# Designing a minibinder for a bacterial SRPBCC family protein

The target is a bacterial SRPBCC family protein.

Target sequence: MTEISRSIEISAPTDKVWSHIDPKNWTQIFHSIQRVNGYSSGKPGIGTQATVVAGVNEESAIKYNIEITEFQEKQKIEYKRFGGPLTGRGMIRLRPLQKGTLLTRTSYYDDDLSEETIQALSEGMENDNEKIKTTIESKNKK

Starting minibinder: MTEEERERSERAILRYNAAMLIAEGKKRGNPREVAERLLRYLEEEVPPSLREEAKEFVRKLLES

Structure prediction before any mutation:
């Protein structure tokens, strides 16, 4: 089992950040997600499922499923990953700050991962956090 | 976005995808076939500035 966690400060109100972390919006805020299909409900909550297609193109795309296992509106989404490589769980947590929101993402992997894999996953998480920040901040300026 | 930020982002995406695909291959018992496909992709589709570095990383993943 491996745990990787990264945080980033986003200059936007928590409500604004929260509206973007719904799985249906993940293609807009993560670099590697191509599509999110099979969304089981229009409003997210415990039991909501989706299929994620990730990769740089269709030929190297990876598919996995998620199911929301904990949902605390404007505070936390926790989900399991299954049906693909690197099974485990993910968490997105928001904390209001004086001027913005602290977004923390934590990924739990069931497998013991090599140092190279951990490095790649950690760098990917940081890279995605930057995209989340810039995407939300650009929309908040309006 | 600066050119440095763009290159760093592209490197991270390539490494992430390689890690996921090699992990899948190891579980299925065909990591060398996956690695060969990745190396071909890197040679054909990835800019020269990132190509050799990414290929080296794929080889390290395969050996780990």
């Amino acid at each position: 089992m491996t745990e990787i966690s990264r945080s980033i400060e986003i200059s936007a109100p928590t409500d604004k950040v929260w509206s973007h972390i719904d799985p249906k919006n993940w293609t807009q805020i993560f670099h590697s997600i191509q599509r999110v299909n099979g969304y089981s409900s229009g409003k997210p909550g415990i039991g909501t499922q989706a299929t994620v297609v990730a990769g740089v193109n269709e030929e190297s795309a990876i598919k996995y499923n998620i199911e929301i296992t904990e949902f605390q509106e404007k505070q936390k989404i926790e989900y399991k990953r299954f049906g693909g490589p690197l099974t485990g769980r993910g968490m997105i947590r928001l904390r209001p700050l004086q001027k913005g929101t602290l977004l923390t993402r934590t990924s739990y992997y069931d497998d013991d991962l090599s140092e190279e894999t951990i490095q790649a996953l950690s760098e990917g998480m940081e890279n995605d956090n930057e995209k989340i920040k810039t995407t939300i901040e650009s929309k908040n300026k309006k | 976005m600066t050119e440095e930020e763009r290159e760093r982002s592209e490197r991270a995406i390539l490494r992430y995808n390689a890690a996921m695909l090699i992990a899948e291959g190891k579980k299925r018992g065909n990591p060398r076939e996956v690695a060969e496909r990745l190396l071909r992709y890197l040679e054909e589709e990835v800019p020269p500035s990132l190509r050799e570095e990414a290929k080296e990383f794929v080889r390290k993943l395969l050996e780990s």

All structures here are computer models, so every effect on binding is a prediction and not a measurement.

## Facing the target's helical surface

Trial 1 puts phenylalanine in place of the binder's Ala19, and predicted affinity is far lower. The alanine, in the binder's first helix, rests against the target's Thr117. With the ring there, no reliable bound arrangement emerges, so new contacts cannot be assigned. Crowding is a plausible cause, and the starting design remains the running best.

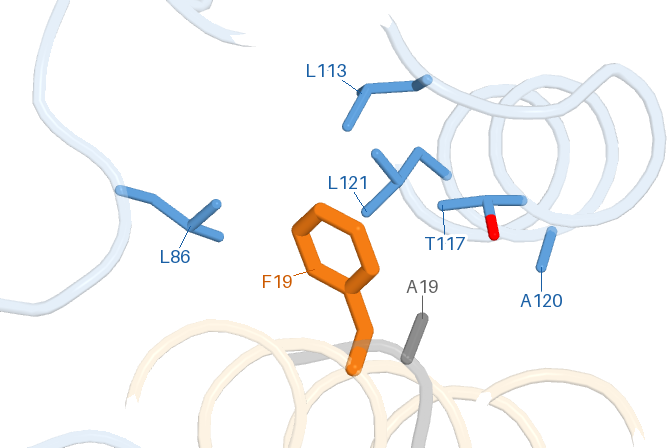
Phenylalanine in place of Ala19 near the target's Thr117, Ala120 and Leu121, with the old side chain gray, the new one orange and target residues blue. The close-ups each come from a single predicted structure, whose polar contacts are dashed; the description keeps to bonds found in a majority of the models.

In trial 2, tyrosine in place of Phe57, in the binder's third helix, is predicted to destabilize the complex. Both rings lie against the target's Glu116 and Ala120, and the binder's Lys60 now also reaches Glu116. These contacts do not explain the loss, though the added hydroxyl may give up water without finding a partner. Phe57 stays.

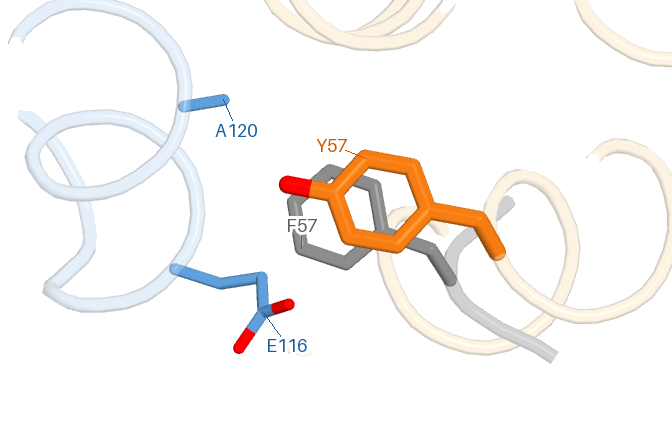
Tyrosine in place of Phe57, beside the target's Glu116 and Ala120.

Trial 3 tries leucine in place of the binder's Ala19, and computed binding goes down sharply. Where alanine meets the target's Thr117, leucine leaves the placement of the binder uncertain. This design seems to accommodate extra bulk here poorly, and the mutation is dropped.

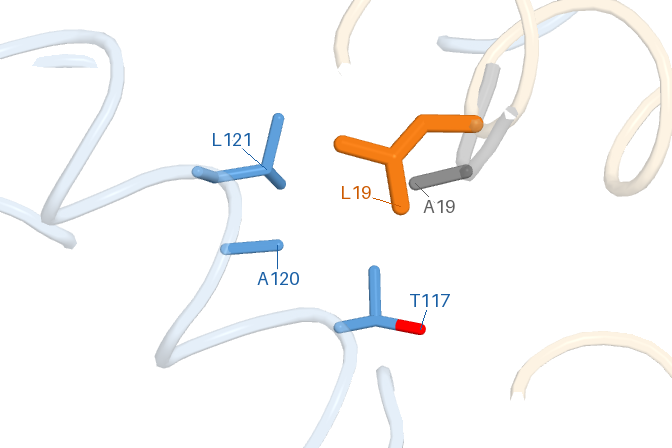
Leucine in place of Ala19, near the target's Thr117, Ala120 and Leu121.

With valine in place of the binder's Ala12 in trial 4, predicted affinity is higher. This first-helix position touches the target's Glu123 and Asn127 before and after, and the binder's Lys60 gains contact with the target's Glu116. Polar side chains have carbon stems that can support nonpolar packing, and valine's additional methyl groups probably fit against them more snugly. This design becomes the running best.

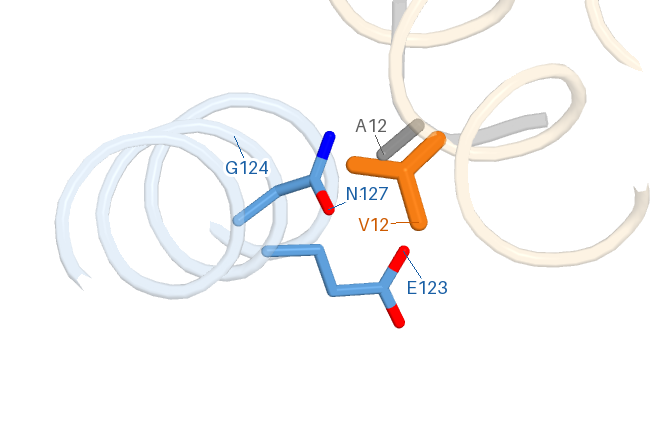
Valine in place of Ala12, with the target's Glu123, Gly124 and Asn127.

## The target's Val56 loop and the middle of the first helix

Trial 5 places phenylalanine in place of Tyr41, in the binder's second helix, and is predicted to be harmless. Either ring leans on the target's Val56, which suggests that the hydroxyl adds little to this nonpolar contact. With nothing gained, Tyr41 is retained.

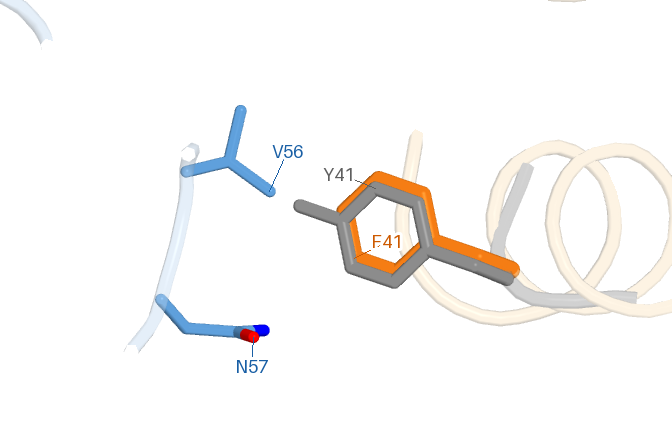
Phenylalanine in place of Tyr41, near the target's Val56 and Asn57.

Trial 6 returns to leucine in place of the binder's Ala19, now alongside Val12, and computed binding is about unchanged. Leucine keeps alanine's contact with the target's Thr117 and extends to Leu86 and Leu121. Elsewhere, the binder's Arg15 and Lys27 lose their salt bridges to the target's Glu123 and Asp111, respectively, and the binder's Leu21 leaves the target's Ile62. Lys27 instead hydrogen-bonds to the backbone of the target's Gly84.

The gains and losses may cancel, and Ala19 stays. The same mutation is predicted to be very harmful in trial 3, so tolerance of bulk here appears to depend on the rest of the binder.

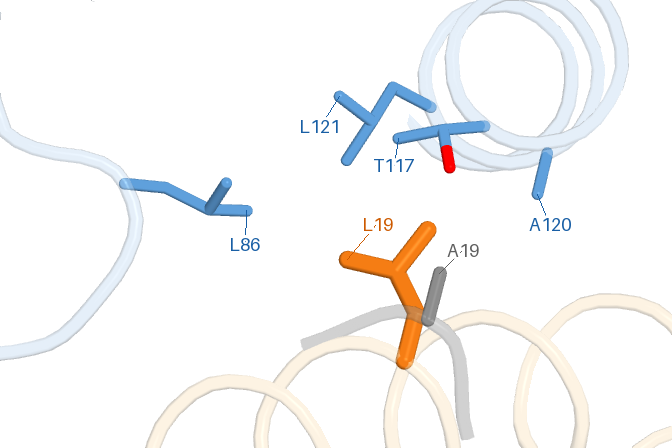
Leucine in place of Ala19, among the target's Leu86, Thr117, Ala120 and Leu121.

In trial 7, glutamine in place of the binder's Asn17 is predicted to stabilize the complex. Asparagine hydrogen-bonds to the target's Ser32 and touches Gly55 and Val56. Glutamine, one carbon longer, keeps Gly55, reaches Ile62 and hydrogen-bonds to the backbone of Val56 and Ser60. Loops often leave backbone groups exposed, and the longer amide seems better placed to meet them.

The binder's Glu10 also gains contact with the target's Val56, and its Ile13 with the target's Ser32 and Gly55. The binder's Tyr41 and Phe57 lose touch with the target's Val56 and Glu116, respectively. Gln17 joins Val12 in the running best.

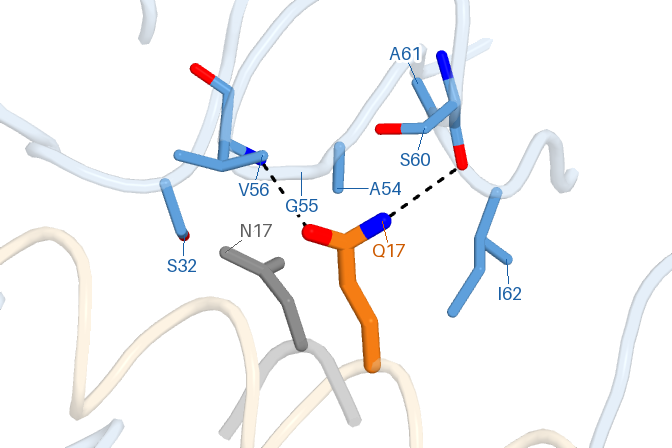
Glutamine in place of Asn17, with the target's Ser32, Gly55, Val56, Ser60 and Ile62.

## Along the binder's first helix

Trial 8 combines histidine in place of Val12, tryptophan in place of Leu21 and methionine in place of Glu24 on the binder. The predicted effect is strongly negative. His12 keeps valine's partners, the target's Glu123 and Asn127. Trp21 keeps leucine's contact with the target's Ile62 and adds packing and a backbone hydrogen bond at Ser60. Met24 still touches the target's Pro85, but cannot make glutamate's hydrogen bond to the Leu86 backbone.

The binder's Glu10, Gln17 and Met20 also pull away from the target's Val56, Ile62 and Leu121, respectively, although Gln17 and Lys27 form new hydrogen bonds. The larger rings may disturb the helix's seating, but no single mutation can be blamed. None is kept.

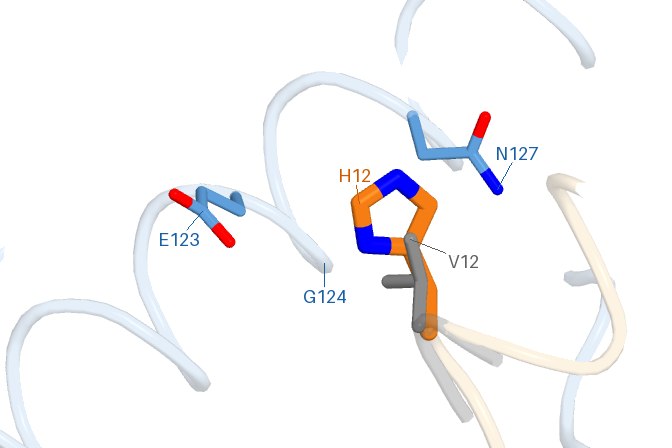
Histidine in place of Val12, beside the target's Glu123, Gly124 and Asn127.

Trial 9 gives the binder histidine in place of Ser9, tyrosine in place of Ala19 and valine in place of Met20, and predicted affinity is much lower. Beforehand, Ser9 hydrogen-bonds to the target's Asn127, Ala19 meets Thr117, and Met20 sits in a hydrophobic patch formed by the target's Ile62, Pro85, Leu86 and Leu121. Afterward, the model has no dependable binding arrangement. A ring at position 19 recalls trial 1, and valine may underfill the patch, but these effects cannot be separated. The running best stands.

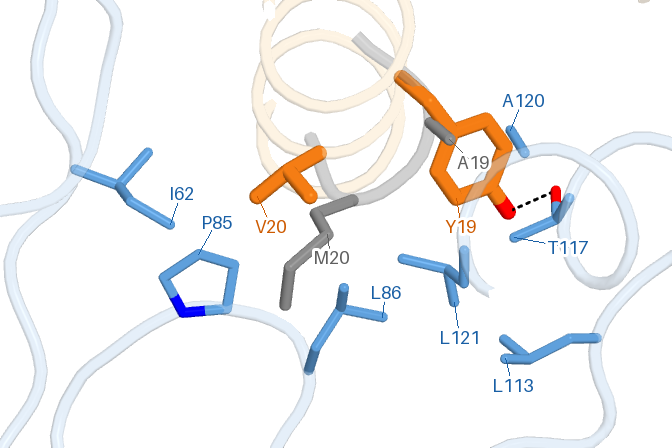
Valine in place of Met20 and tyrosine in place of Ala19, near the target's Ile62, Leu86, Thr117 and Leu121.

Trial 10 gives the binder asparagine in place of Ser9, tyrosine in place of Glu10 and isoleucine in place of Met20, and computed binding goes up. Position 9 trades its hydrogen bond with the target's Asn127 for contact with Val56, while position 10 leaves Val56 and has no consistent partner. Ile20 covers the same hydrophobic patch as methionine, and being less flexible, may lose less freedom on binding.

The binder's Val12 shifts from the target's Glu123 to His31, while its Tyr16 gains the target's Gly124 and its Ala19 the target's Leu121. The binder's Gln17 loses the target's Gly55 and the backbone bond to Val56. The helix appears to settle differently, and credit belongs to the set. All three mutations enter the running best.

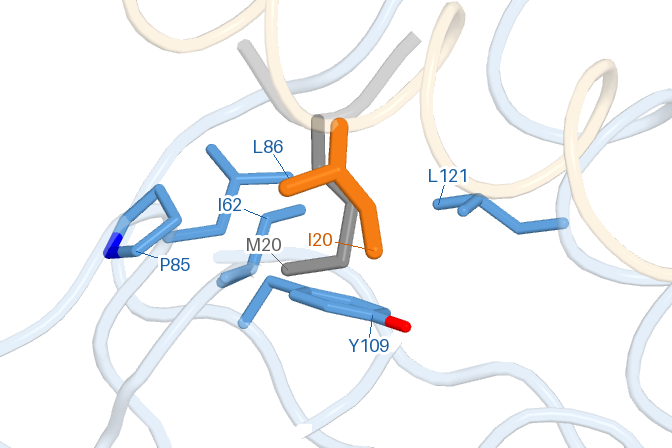
Isoleucine in place of Met20, among the target's Ile62, Pro85, Leu86, Tyr109 and Leu121.

## The rim of the interface

Lysine in place of the binder's Arg8, in trial 11, has a neutral predicted effect. Arginine has no lasting contact with the target, and lysine only grazes the target's His31. Exchanging one positive side chain for another seems to matter little at this fringe, so Arg8 remains.

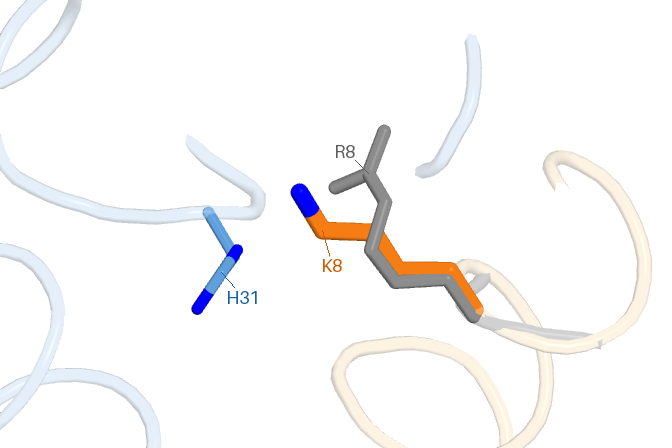
Lysine in place of Arg8, near the target's His31.

Trial 12 revisits phenylalanine in place of the binder's Tyr41, and predicted affinity holds about level. By now the tyrosine lies against the target's Ser60 and hydrogen-bonds to it. Phenylalanine keeps the packing without the bond. Water may be an equally good partner for the serine, making the hydroxyl dispensable, as in trial 5. The mutation is not adopted.

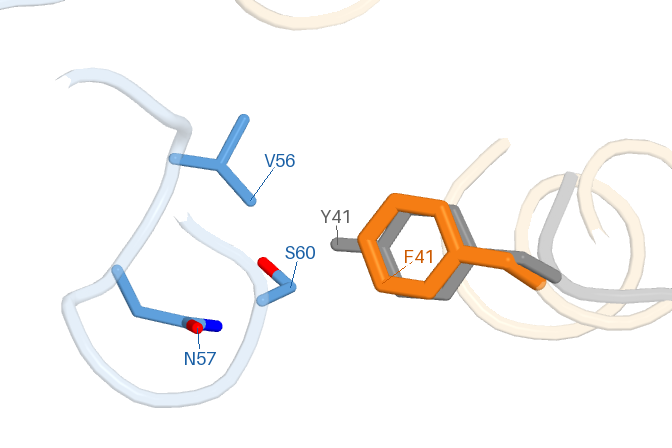
Phenylalanine in place of Tyr41, with the target's Val56, Asn57 and Ser60.

In trial 13, arginine in place of the binder's Lys60 leaves computed binding essentially where it was. Both touch the target's Glu116, and arginine adds a salt bridge to it, while the binder's terminal Ser64 loses contact with that glutamate. Surface charges are already well solvated, so pairing them often yields little. Lys60 stays.

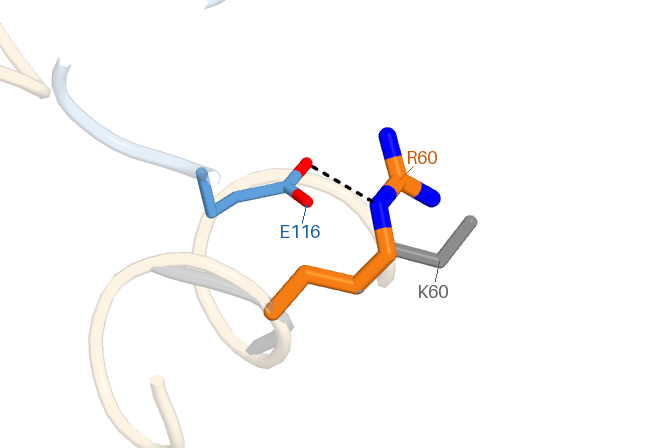
Arginine in place of Lys60, beside the target's Glu116.

## The hydrophobic center and its surroundings

Trial 14 puts methionine in place of the binder's Tyr16 and is predicted to be harmless. Both side chains rest on the target's Leu121 and Gly124, so an aromatic ring appears unnecessary. The binder's Asn9 moves from the target's Val56 to hydrogen-bond with His31 and Asn127, while the binder's Val12 and Ala19 lose the target's His31 and Leu121, respectively. The rearrangement brings no net advantage, and Tyr16 is kept.

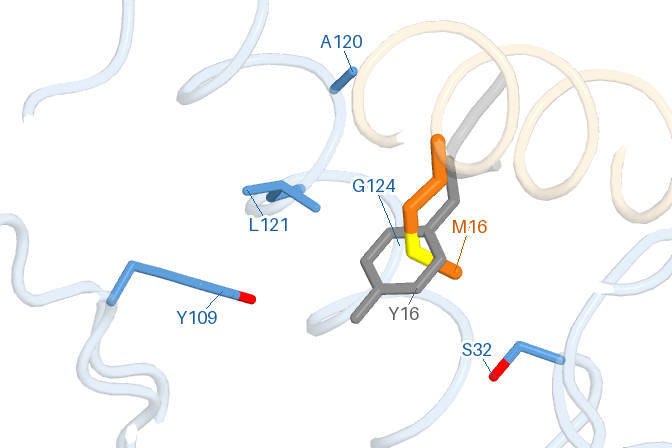
Methionine in place of Tyr16, with the target's Ser32, Tyr109, Leu121 and Gly124.

With alanine in place of the binder's Arg8 in trial 15, predicted affinity is much the same. Neither residue engages the target consistently. Together with trial 11, this suggests that neither length nor charge matters much here. The running best is unchanged.

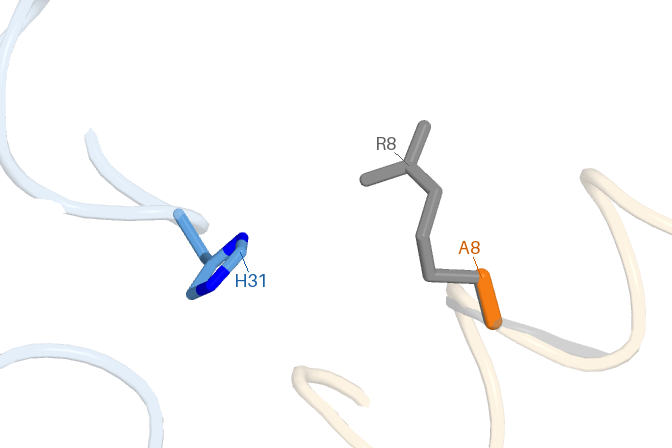
Alanine in place of Arg8, near the target's His31.

Trial 16 combines alanine in place of Ile20, serine in place of Ala23 and leucine in place of Phe57 on the binder, and is predicted to destabilize the complex greatly. Ala20 still touches the target's Ile62, Pro85 and Leu86 but falls short of Leu121. The polar Ser23 gives up the target's Leu86 and only brushes Leu113. Leu57 scarcely reaches the target's Ala120, on which phenylalanine rested.

The binder's Asn9 and Ile13 also lose the target's Val56, and Ile13 loses Ser32, despite some new contacts from the binder's Arg15 and Gln17. Thinner nonpolar packing is the likely cause, though each mutation's share is unknown. All are discarded.

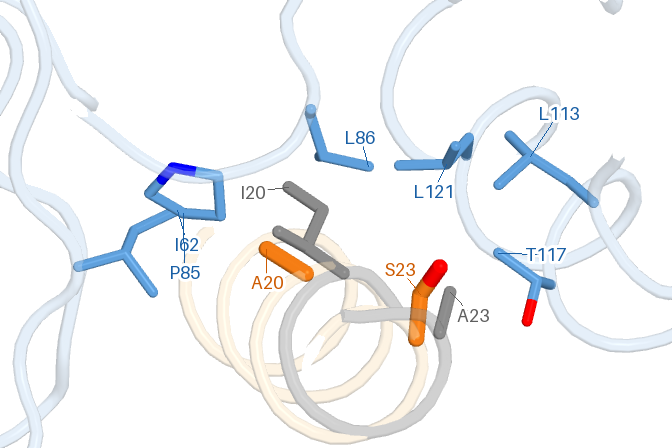
Alanine in place of Ile20 and serine in place of Ala23, near the target's Ile62, Leu86, Leu113 and Leu121.

## What the target wants from a binder

The best design overall comes from trial 10 and carries Asn9, Tyr10, Val12, Gln17 and Ile20. Its predicted affinity is far higher than that of the starting design, and its interface is modeled with confidence.

Final sequence: MTEEERERNYRVILRYQAAILIAEGKKRGNPREVAERLLRYLEEEVPPSLREEAKEFVRKLLES

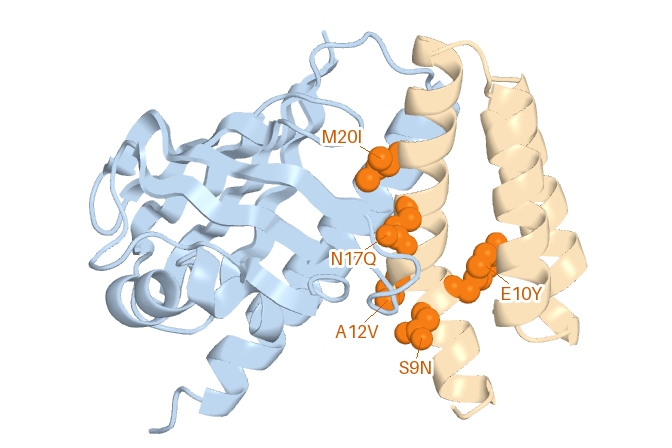
The whole final complex, with the target pale blue, the binder pale orange and side chains that differ from the start as orange spheres.

The predictions favor a first helix that covers the target's Ile62, Pro85, Leu86 and Leu121 with nonpolar side chains. On the binder, that means isoleucine or methionine at position 20, supported by Leu21, Ala23 and tyrosine or methionine at 16. They prefer valine to alanine at binder position 12, by the target's Asn127, and glutamine to asparagine at 17, by the target's Ile62. The binder's Ile13 meets the target's His31, Ser32, Gly55 and Val56, and phenylalanine is preferred to tyrosine at 57, over the target's Ala120.

The binder's Arg15, Glu24 and Lys27 make polar links to the target's Glu123, Leu86 backbone and Asp111, respectively, though none is tested alone. The mutations tried at binder positions 8, 41 and 60 make little predicted difference.

The predictions argue against bulk at binder position 19, where leucine is at best neutral and both designs with a ring fare badly. They also caution against shrinking position 20 or crowding positions 12 and 21 with rings, although that evidence comes only from combined mutations.